# Side-chain mutations in a minibinder against an N-acetyltransferase domain

The target is an N-acetyltransferase domain-containing protein from Gammaproteobacteria. Its binding site combines the end of a strand, a glycine-rich loop and an adjoining helical surface.

Target sequence: MANTVQHDANNHCYRVALEGEYQAVVKYQQQGTVLHITSTRVPDELQGKGYGKVMMESVLPEIERAGLTIVPVCSYVAHYLERHPEWQHLRHRP

Starting minibinder, 71 residues: GNGREMTEKELEEFYRRGAQAFIAAGFEYSEEGIEEFFAFLFKVAKKQSPKMVKDKEKDRKLFKKILKEKQ

Predicted complex (target, then binder):
Amino acid sequence: MANTVQHDANNHCYRVALEGEYQAVVKYQQQGTVLHITSTRVPDELQGKGYGKVMMESVLPEIERAGLTIVPVCSYVAHYLERHPEWQHLRHRP
Amino acid sequence: GNGREMTEKELEEFYRRGAQAFIAAGFEYSEEGIEEFFAFLFKVAKKQSPKMVKDKEKDRKLFKKILKEKQ
Repeated sequence: MANTVQHDANNHCYRVALEGEYQAVVKYQQQGTVLHITSTRVPDELQGKGYGKVMMESVLPEIERAGLTIVPVCSYVAHYLERHPEWQHLRHRP
Repeated sequence: GNGREMTEKELEEFYRRGAQAFIAAGFEYSEEGIEEFFAFLFKVAKKQSPKMVKDKEKDRKLFKKILKEKQ
């Protein structure tokens, strides 16, 4: 099952609940229906445990359900989309 | 044409930003994960600056040095 995801729209981010009270955070800048994803962050304490994939697999479905698309400014997200063609349709096409 | 070539300083900064994104995303610190992400960055850099970016091993060493500095 996916981790709990909060879309914190007022602060332009998604928060993914991880272990304990730790959260991963995906930050964006929005232009209309397009999210420019500028950074992703897994807490330092949880690095090296594969939570980057958990973060992406939790957030991307929420973006899809909302009818939004992505410009992956963050190189990690750009790399993730390249490696997971099932999510390529979320990439914004001008 | 992808626009102008990066300078050597700009290329180093490109790899530093990439290393920061890799660490921030909580990547598992394995040789496979590091190599996979480096290969992606190298491909992007080479597409942008094909004349400047020509020695993959040199760039790999730079990327790994940057990762080590951030540990």

The binder's first helix and the loop after it meet target Val42, the stretch from Gln47 to Gly52, and Tyr76. Its second helix lies along the target helix that carries Ser75 to Arg83. All structures and effects on binding described here are computed rather than measured. Each variant is built on and compared with the template, the best design so far.

## Ala25 to Tyr

Mutating binder Ala25 to Tyr is predicted to weaken binding. The alanine, in the first helix, rests against target Tyr76 and forms a backbone hydrogen bond with target Gly52. Tyrosine may disturb this close approach, but the variant cannot be placed reliably, so the cause is uncertain. Ala25 stays.

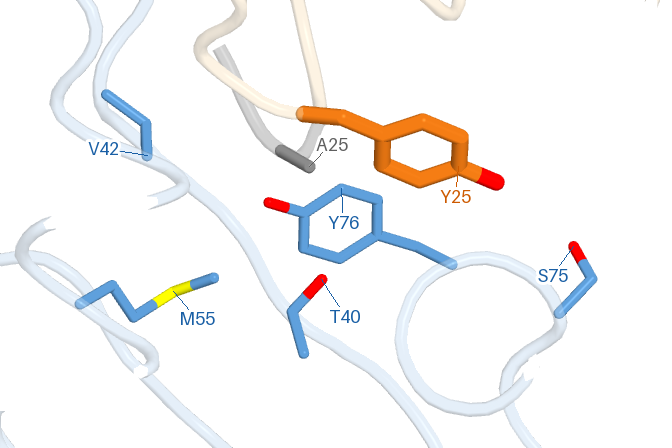
Ala25 to Tyr, with the old side chain gray, the new one orange, and target Val42, Met55 and Tyr76 among the residues in blue. Dashes in these pictures mark polar contacts in a single prediction; the text counts only contacts that most of the models share.

## Ala24 to Ile and Phe40 to Tyr

Together, Ala24 to Ile and Phe40 to Tyr give a predicted loss. In the template, binder Ala24 pairs its backbone with target Val42, while Phe40, in the second helix, covers target Ala78, His79 and Glu82. The variant has no dependable bound model, and neither the branched isoleucine nor the added hydroxyl can be blamed alone. Both are dropped.

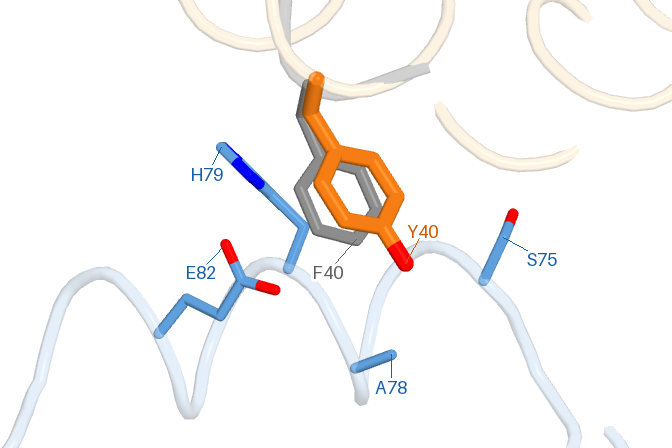
Phe40 to Tyr beside target Ser75, Ala78, His79 and Glu82.

## Phe40 to Pro

With Phe40 to Pro, the modelled interaction gets much weaker, and the mutation is rejected. Proline lacks the amide hydrogen that a helix uses and cannot replace the ring lying on target Ala78, His79 and Glu82. Either defect could contribute, although the variant's contacts are unresolved.

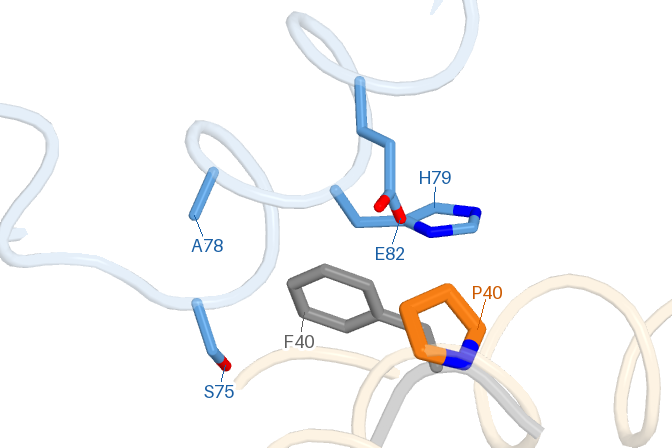
Phe40 to Pro, overlaid on the template's pose near target Ala78, His79 and Glu82.

## Glu28 to Trp and Glu36 to Asp

The variant combining Glu28 to Trp with Glu36 to Asp is far inferior by the score. In the template, loop residue Glu28 touches target Gly48, and Glu36, in the second helix, meets target His79 and forms a salt bridge with Arg83. A bulky indole may fit poorly against the target loop, or the shorter acid may lose reach. No trustworthy complex emerges to distinguish these ideas, and the template stands.

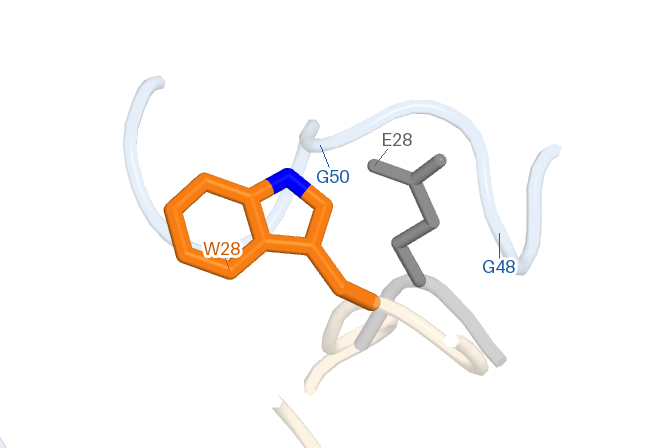
Glu28 to Trp, superimposed on the template's pose near target Gly48 and Gly50.

## Phe27 to Gln and Glu36 to Tyr

Changing Phe27 to Gln and Glu36 to Tyr leaves predicted binding about the same. In the binder loop, Gln27 keeps the contact with target Tyr76 and adds a hydrogen bond to it, while Tyr29 comes against target Gly48. Binder Tyr36 still touches target Arg83 but cannot form the salt bridge. Gains and losses may cancel, and neither mutation is kept.

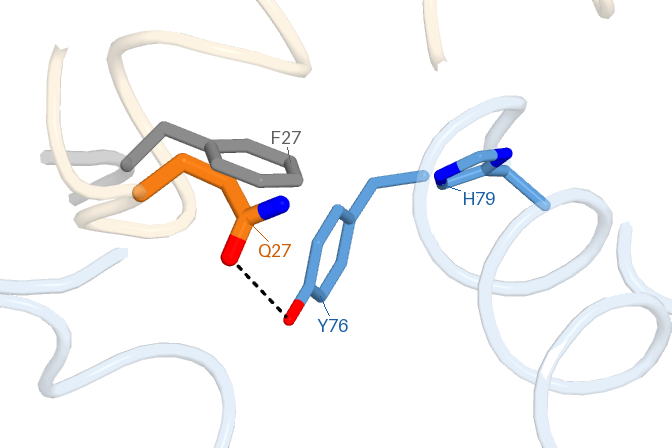
Phe27 to Gln with target Tyr76 and His79.

## Ala24 to Asn and Glu36 to Asp

Pairing Ala24 to Asn with Glu36 to Asp is predicted to improve binding. Asn24 preserves the backbone bond to target Val42 and adds a hydrogen bond to target Arg41. Asp36 retains the salt bridge with target Arg83 and hydrogen bonds to target His79, where glutamate had packed.

These polar contacts plausibly explain the gain, though the credit cannot be divided. Because aspartate can reach the arginine, Trp28 becomes the likelier cause of the earlier loss. Asn24 and Asp36 enter the template.

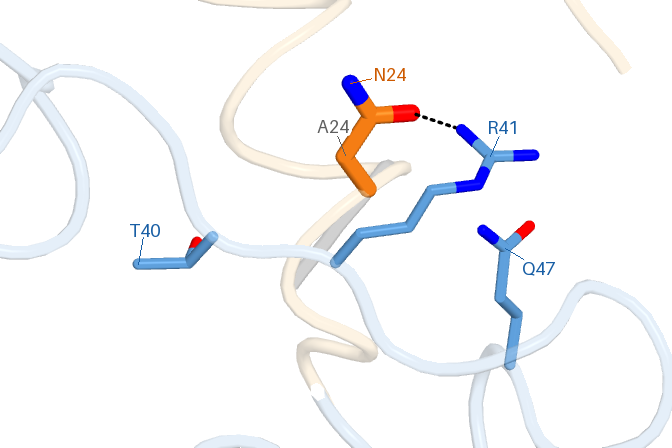
Ala24 to Asn near target Thr40, Arg41 and Gln47.

## Phe37 to Tyr

Phe37 to Tyr makes little difference to the modelled interaction. This ring in the binder's second helix still lies against target Tyr76 and His79, but loses contact with Ser75. The new hydroxyl gains no hydrogen bond to the target, and the template keeps phenylalanine.

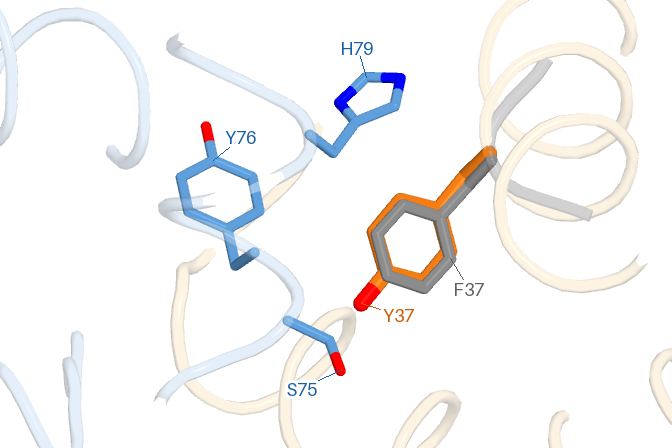
Phe37 to Tyr alongside target Ser75, Tyr76 and His79.

## Ala21 to Asp

Mutating Ala21 to Asp brings a large predicted gain. Alanine, in the first helix, only grazes target Cys74, Ser75 and Tyr76. Aspartate fits against Cys74 and Ser75 and hydrogen bonds to the serine's backbone and side chain.

Target Ser75 lies at the start of a helix, where free backbone amides and the helix dipole generally favor a negative charge. The carboxylate probably caps this helix end. Asp21 is carried forward.

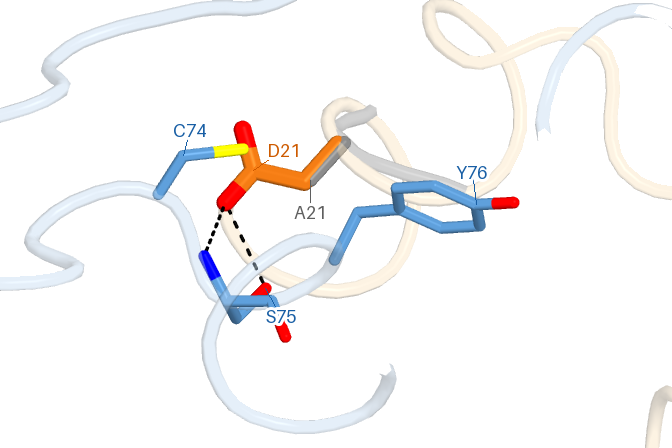
Ala21 to Asp with target Cys74, Ser75 and Tyr76.

## Ile23 to Thr and Phe40 to His

Introducing Ile23 to Thr with Phe40 to His is predicted to impair binding. Thr23, in the first helix, maintains the backbone hydrogen bond to target Gln47. His40 remains against target Ala78 and His79, but exchanges packing on Glu82 for a hydrogen bond. Reduced hydrophobic contact, or threonine's poorer fit to a helix, could be responsible. Neither mutation is retained.

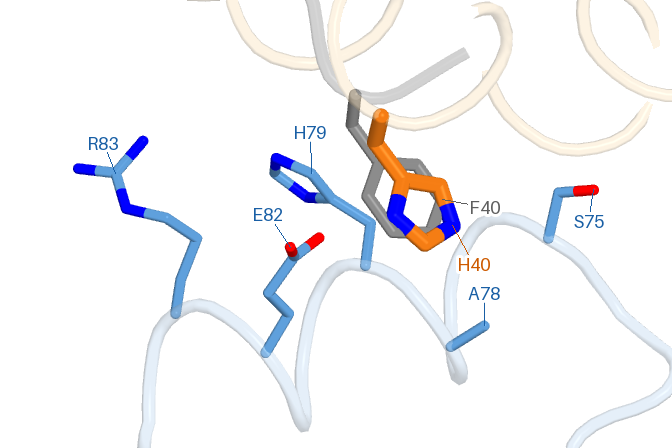
Phe40 to His near target Ala78, His79, Glu82 and Arg83.

## Phe40 to Ser and Lys43 to Trp

A large predicted loss follows from Phe40 to Ser combined with Lys43 to Trp. Ser40 hydrogen bonds to target His79 and Glu82 but gives up the ring's packing. Trp43, further along the second helix, loses the salt bridge to Glu82 and finds no lasting partner.

New contacts elsewhere, including a backbone bond from binder Gly26 to target Gly50, do not compensate. Surface hydrogen bonds compete with water and may be worth less than the packing and charge pairing removed. The template is unchanged.

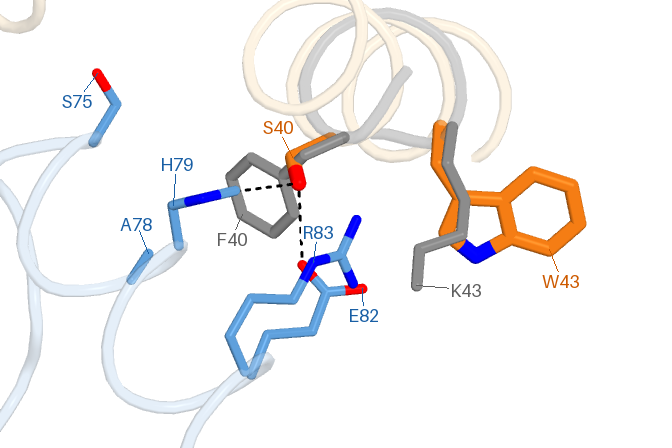
Phe40 to Ser and Lys43 to Trp beside target Ala78, His79, Glu82 and Arg83.

## Ile23 to Thr and Ala25 to Lys

When Ile23 to Thr accompanies Ala25 to Lys, the modelled interaction gets far weaker. In the template, these positions meet target Gln47 and Tyr76, respectively; the variant's placement is uncertain. Since Thr23 previously kept its backbone bond, suspicion falls on the long, charged lysine, although its effect is not isolated. Both are discarded.

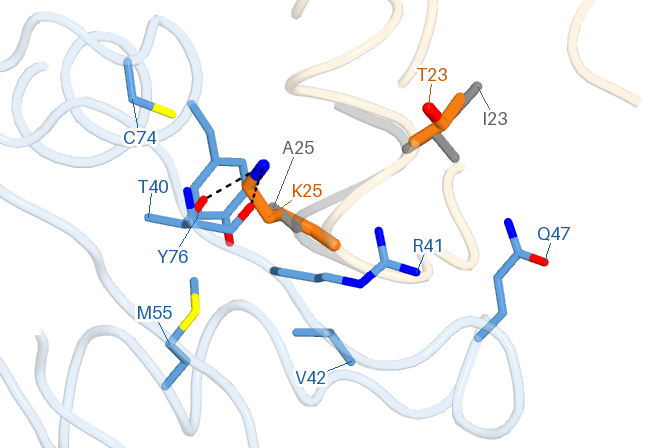
Ala25 to Lys and Ile23 to Thr with target Val42, Gln47, Met55 and Tyr76.

## Asp36 to Trp and Leu41 to Tyr

Asp36 to Trp together with Leu41 to Tyr is predicted to weaken binding greatly. Tryptophan removes the acid that engages target His79 and Arg83, while tyrosine enlarges a second-helix residue that only brushes target Ser75. Lost charge pairing and crowding are both plausible, but there is no credible bound structure to check. The template stays.

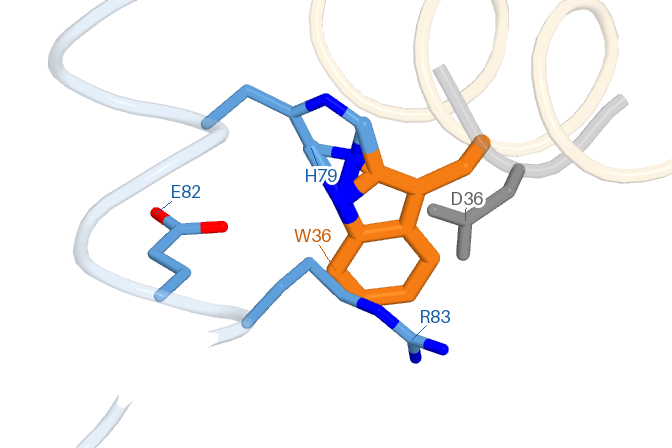
Asp36 to Trp near target His79, Glu82 and Arg83.

## Ala25 to Phe

The Ala25 to Phe variant is about level with the template by the score. The ring extends contact beyond target Tyr76 to Gly52, Met55, Met56 and Tyr80, and binder Phe22 also reaches Tyr76. The contacts do not explain why this brings no benefit. Size alone now seems an inadequate reason for the earlier loss with Tyr25; its hydroxyl or the different template may matter. Alanine remains.

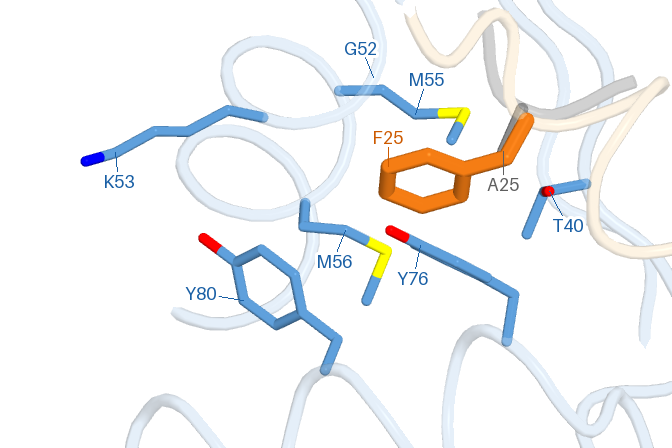
Ala25 to Phe among target Gly52, Met55, Met56, Tyr76 and Tyr80.

## Phe27 to Ala

Changing Phe27 to Ala is predicted to strengthen binding greatly. Alanine gives up contact with target His79 but still touches Tyr76. Neighboring binder Gly26 gains backbone hydrogen bonds with target Gly50 and Tyr51, and binder Asn24 settles against target Arg41. Removing the ring seems to let the binder's backbone sit closer to the glycine-rich loop. Ala27 joins the template.

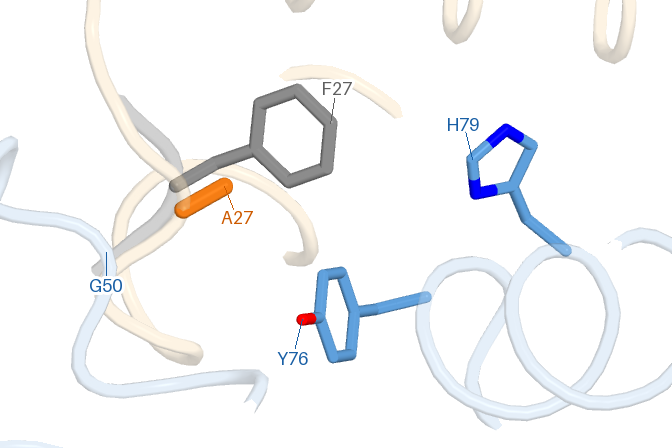
Phe27 to Ala with target Gly50, Tyr76 and His79.

## Ala27 to Thr

Ala27 to Thr is inferior by the score. Threonine makes only glancing contact with target Gly48, Gly50 and Tyr76. Backbone hydrogen bonds disappear between binder Gly26 and target Gly52, and between binder Tyr29 and target Gly48. Branching close to the backbone may alter the loop's shape, and alanine is kept.

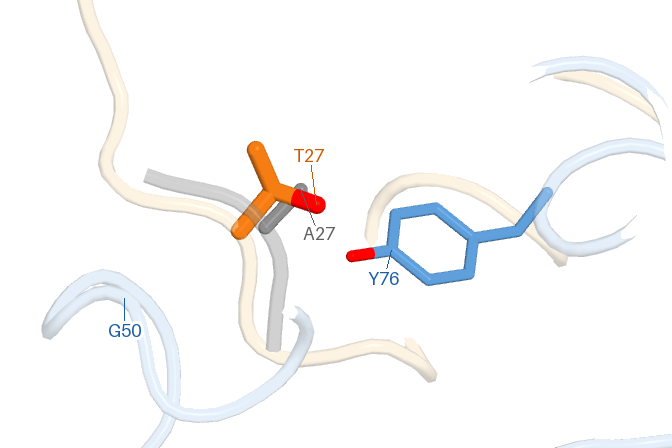
Ala27 to Thr beside target Gly50 and Tyr76.

## Tyr29 to Asn and Phe40 to Leu

Combining Tyr29 to Asn with Phe40 to Leu is predicted to impair binding. Asn29 preserves the loop's backbone bond and packing with target Gly48. Leu40 touches target His79 but no longer Ala78 or Glu82. Binder Asn24 and Glu28 also lose their packing against target Arg41 and Lys49, respectively. Leucine's reduced coverage is a likely contributor, though either mutation could matter. Neither is adopted.

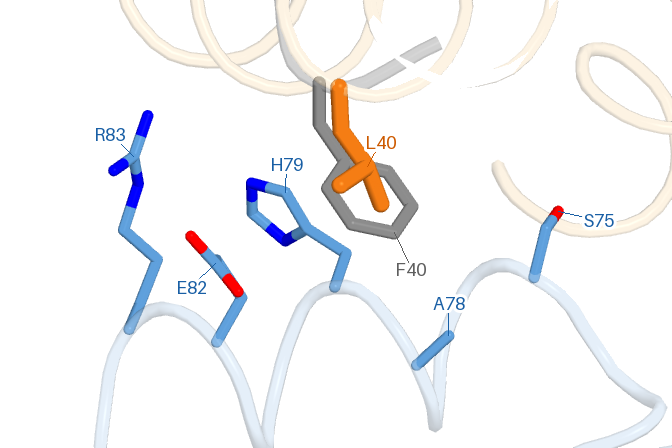
Phe40 to Leu near target Ala78, His79 and Glu82.

## The final design

The best design carries Ala21 to Asp, Ala24 to Asn, Phe27 to Ala and Glu36 to Asp. It is far superior to the start by the score, and its interface is predicted with confidence.

Final sequence: GNGREMTEKELEEFYRRGAQDFINAGAEYSEEGIEDFFAFLFKVAKKQSPKMVKDKEKDRKLFKKILKEKQ

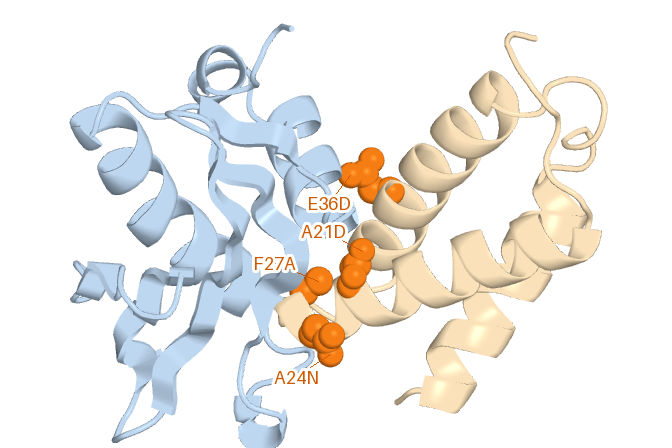
The whole final complex, with the target pale blue, the binder pale orange and the side chains that differ from the start as orange spheres.

## What the target wants from a binder

The predictions most clearly favor aspartate at binder position 21, hydrogen bonding to target Ser75, and alanine at 27, which appears to help the binder loop pair with the target backbone between Gly48 and Gly52. Asn24 against target Arg41 and Asp36 against target His79 and Arg83 are favored as a pair. Alanine suffices at 25, where phenylalanine is tolerated without benefit.

Along the second helix, the models favor an aromatic ring at 37, phenylalanine at 40 across target Ala78, His79 and Glu82, and probably a positive charge at 43 facing Glu82. Every variant replacing Phe40 is a predicted loss, although only proline is tested alone.

The predictions argue against Pro40, Tyr25, and phenylalanine or threonine at 27. With less certainty, because they appear only alongside other mutations, they also disfavor Lys25 and tryptophan at 28, 36 or 43.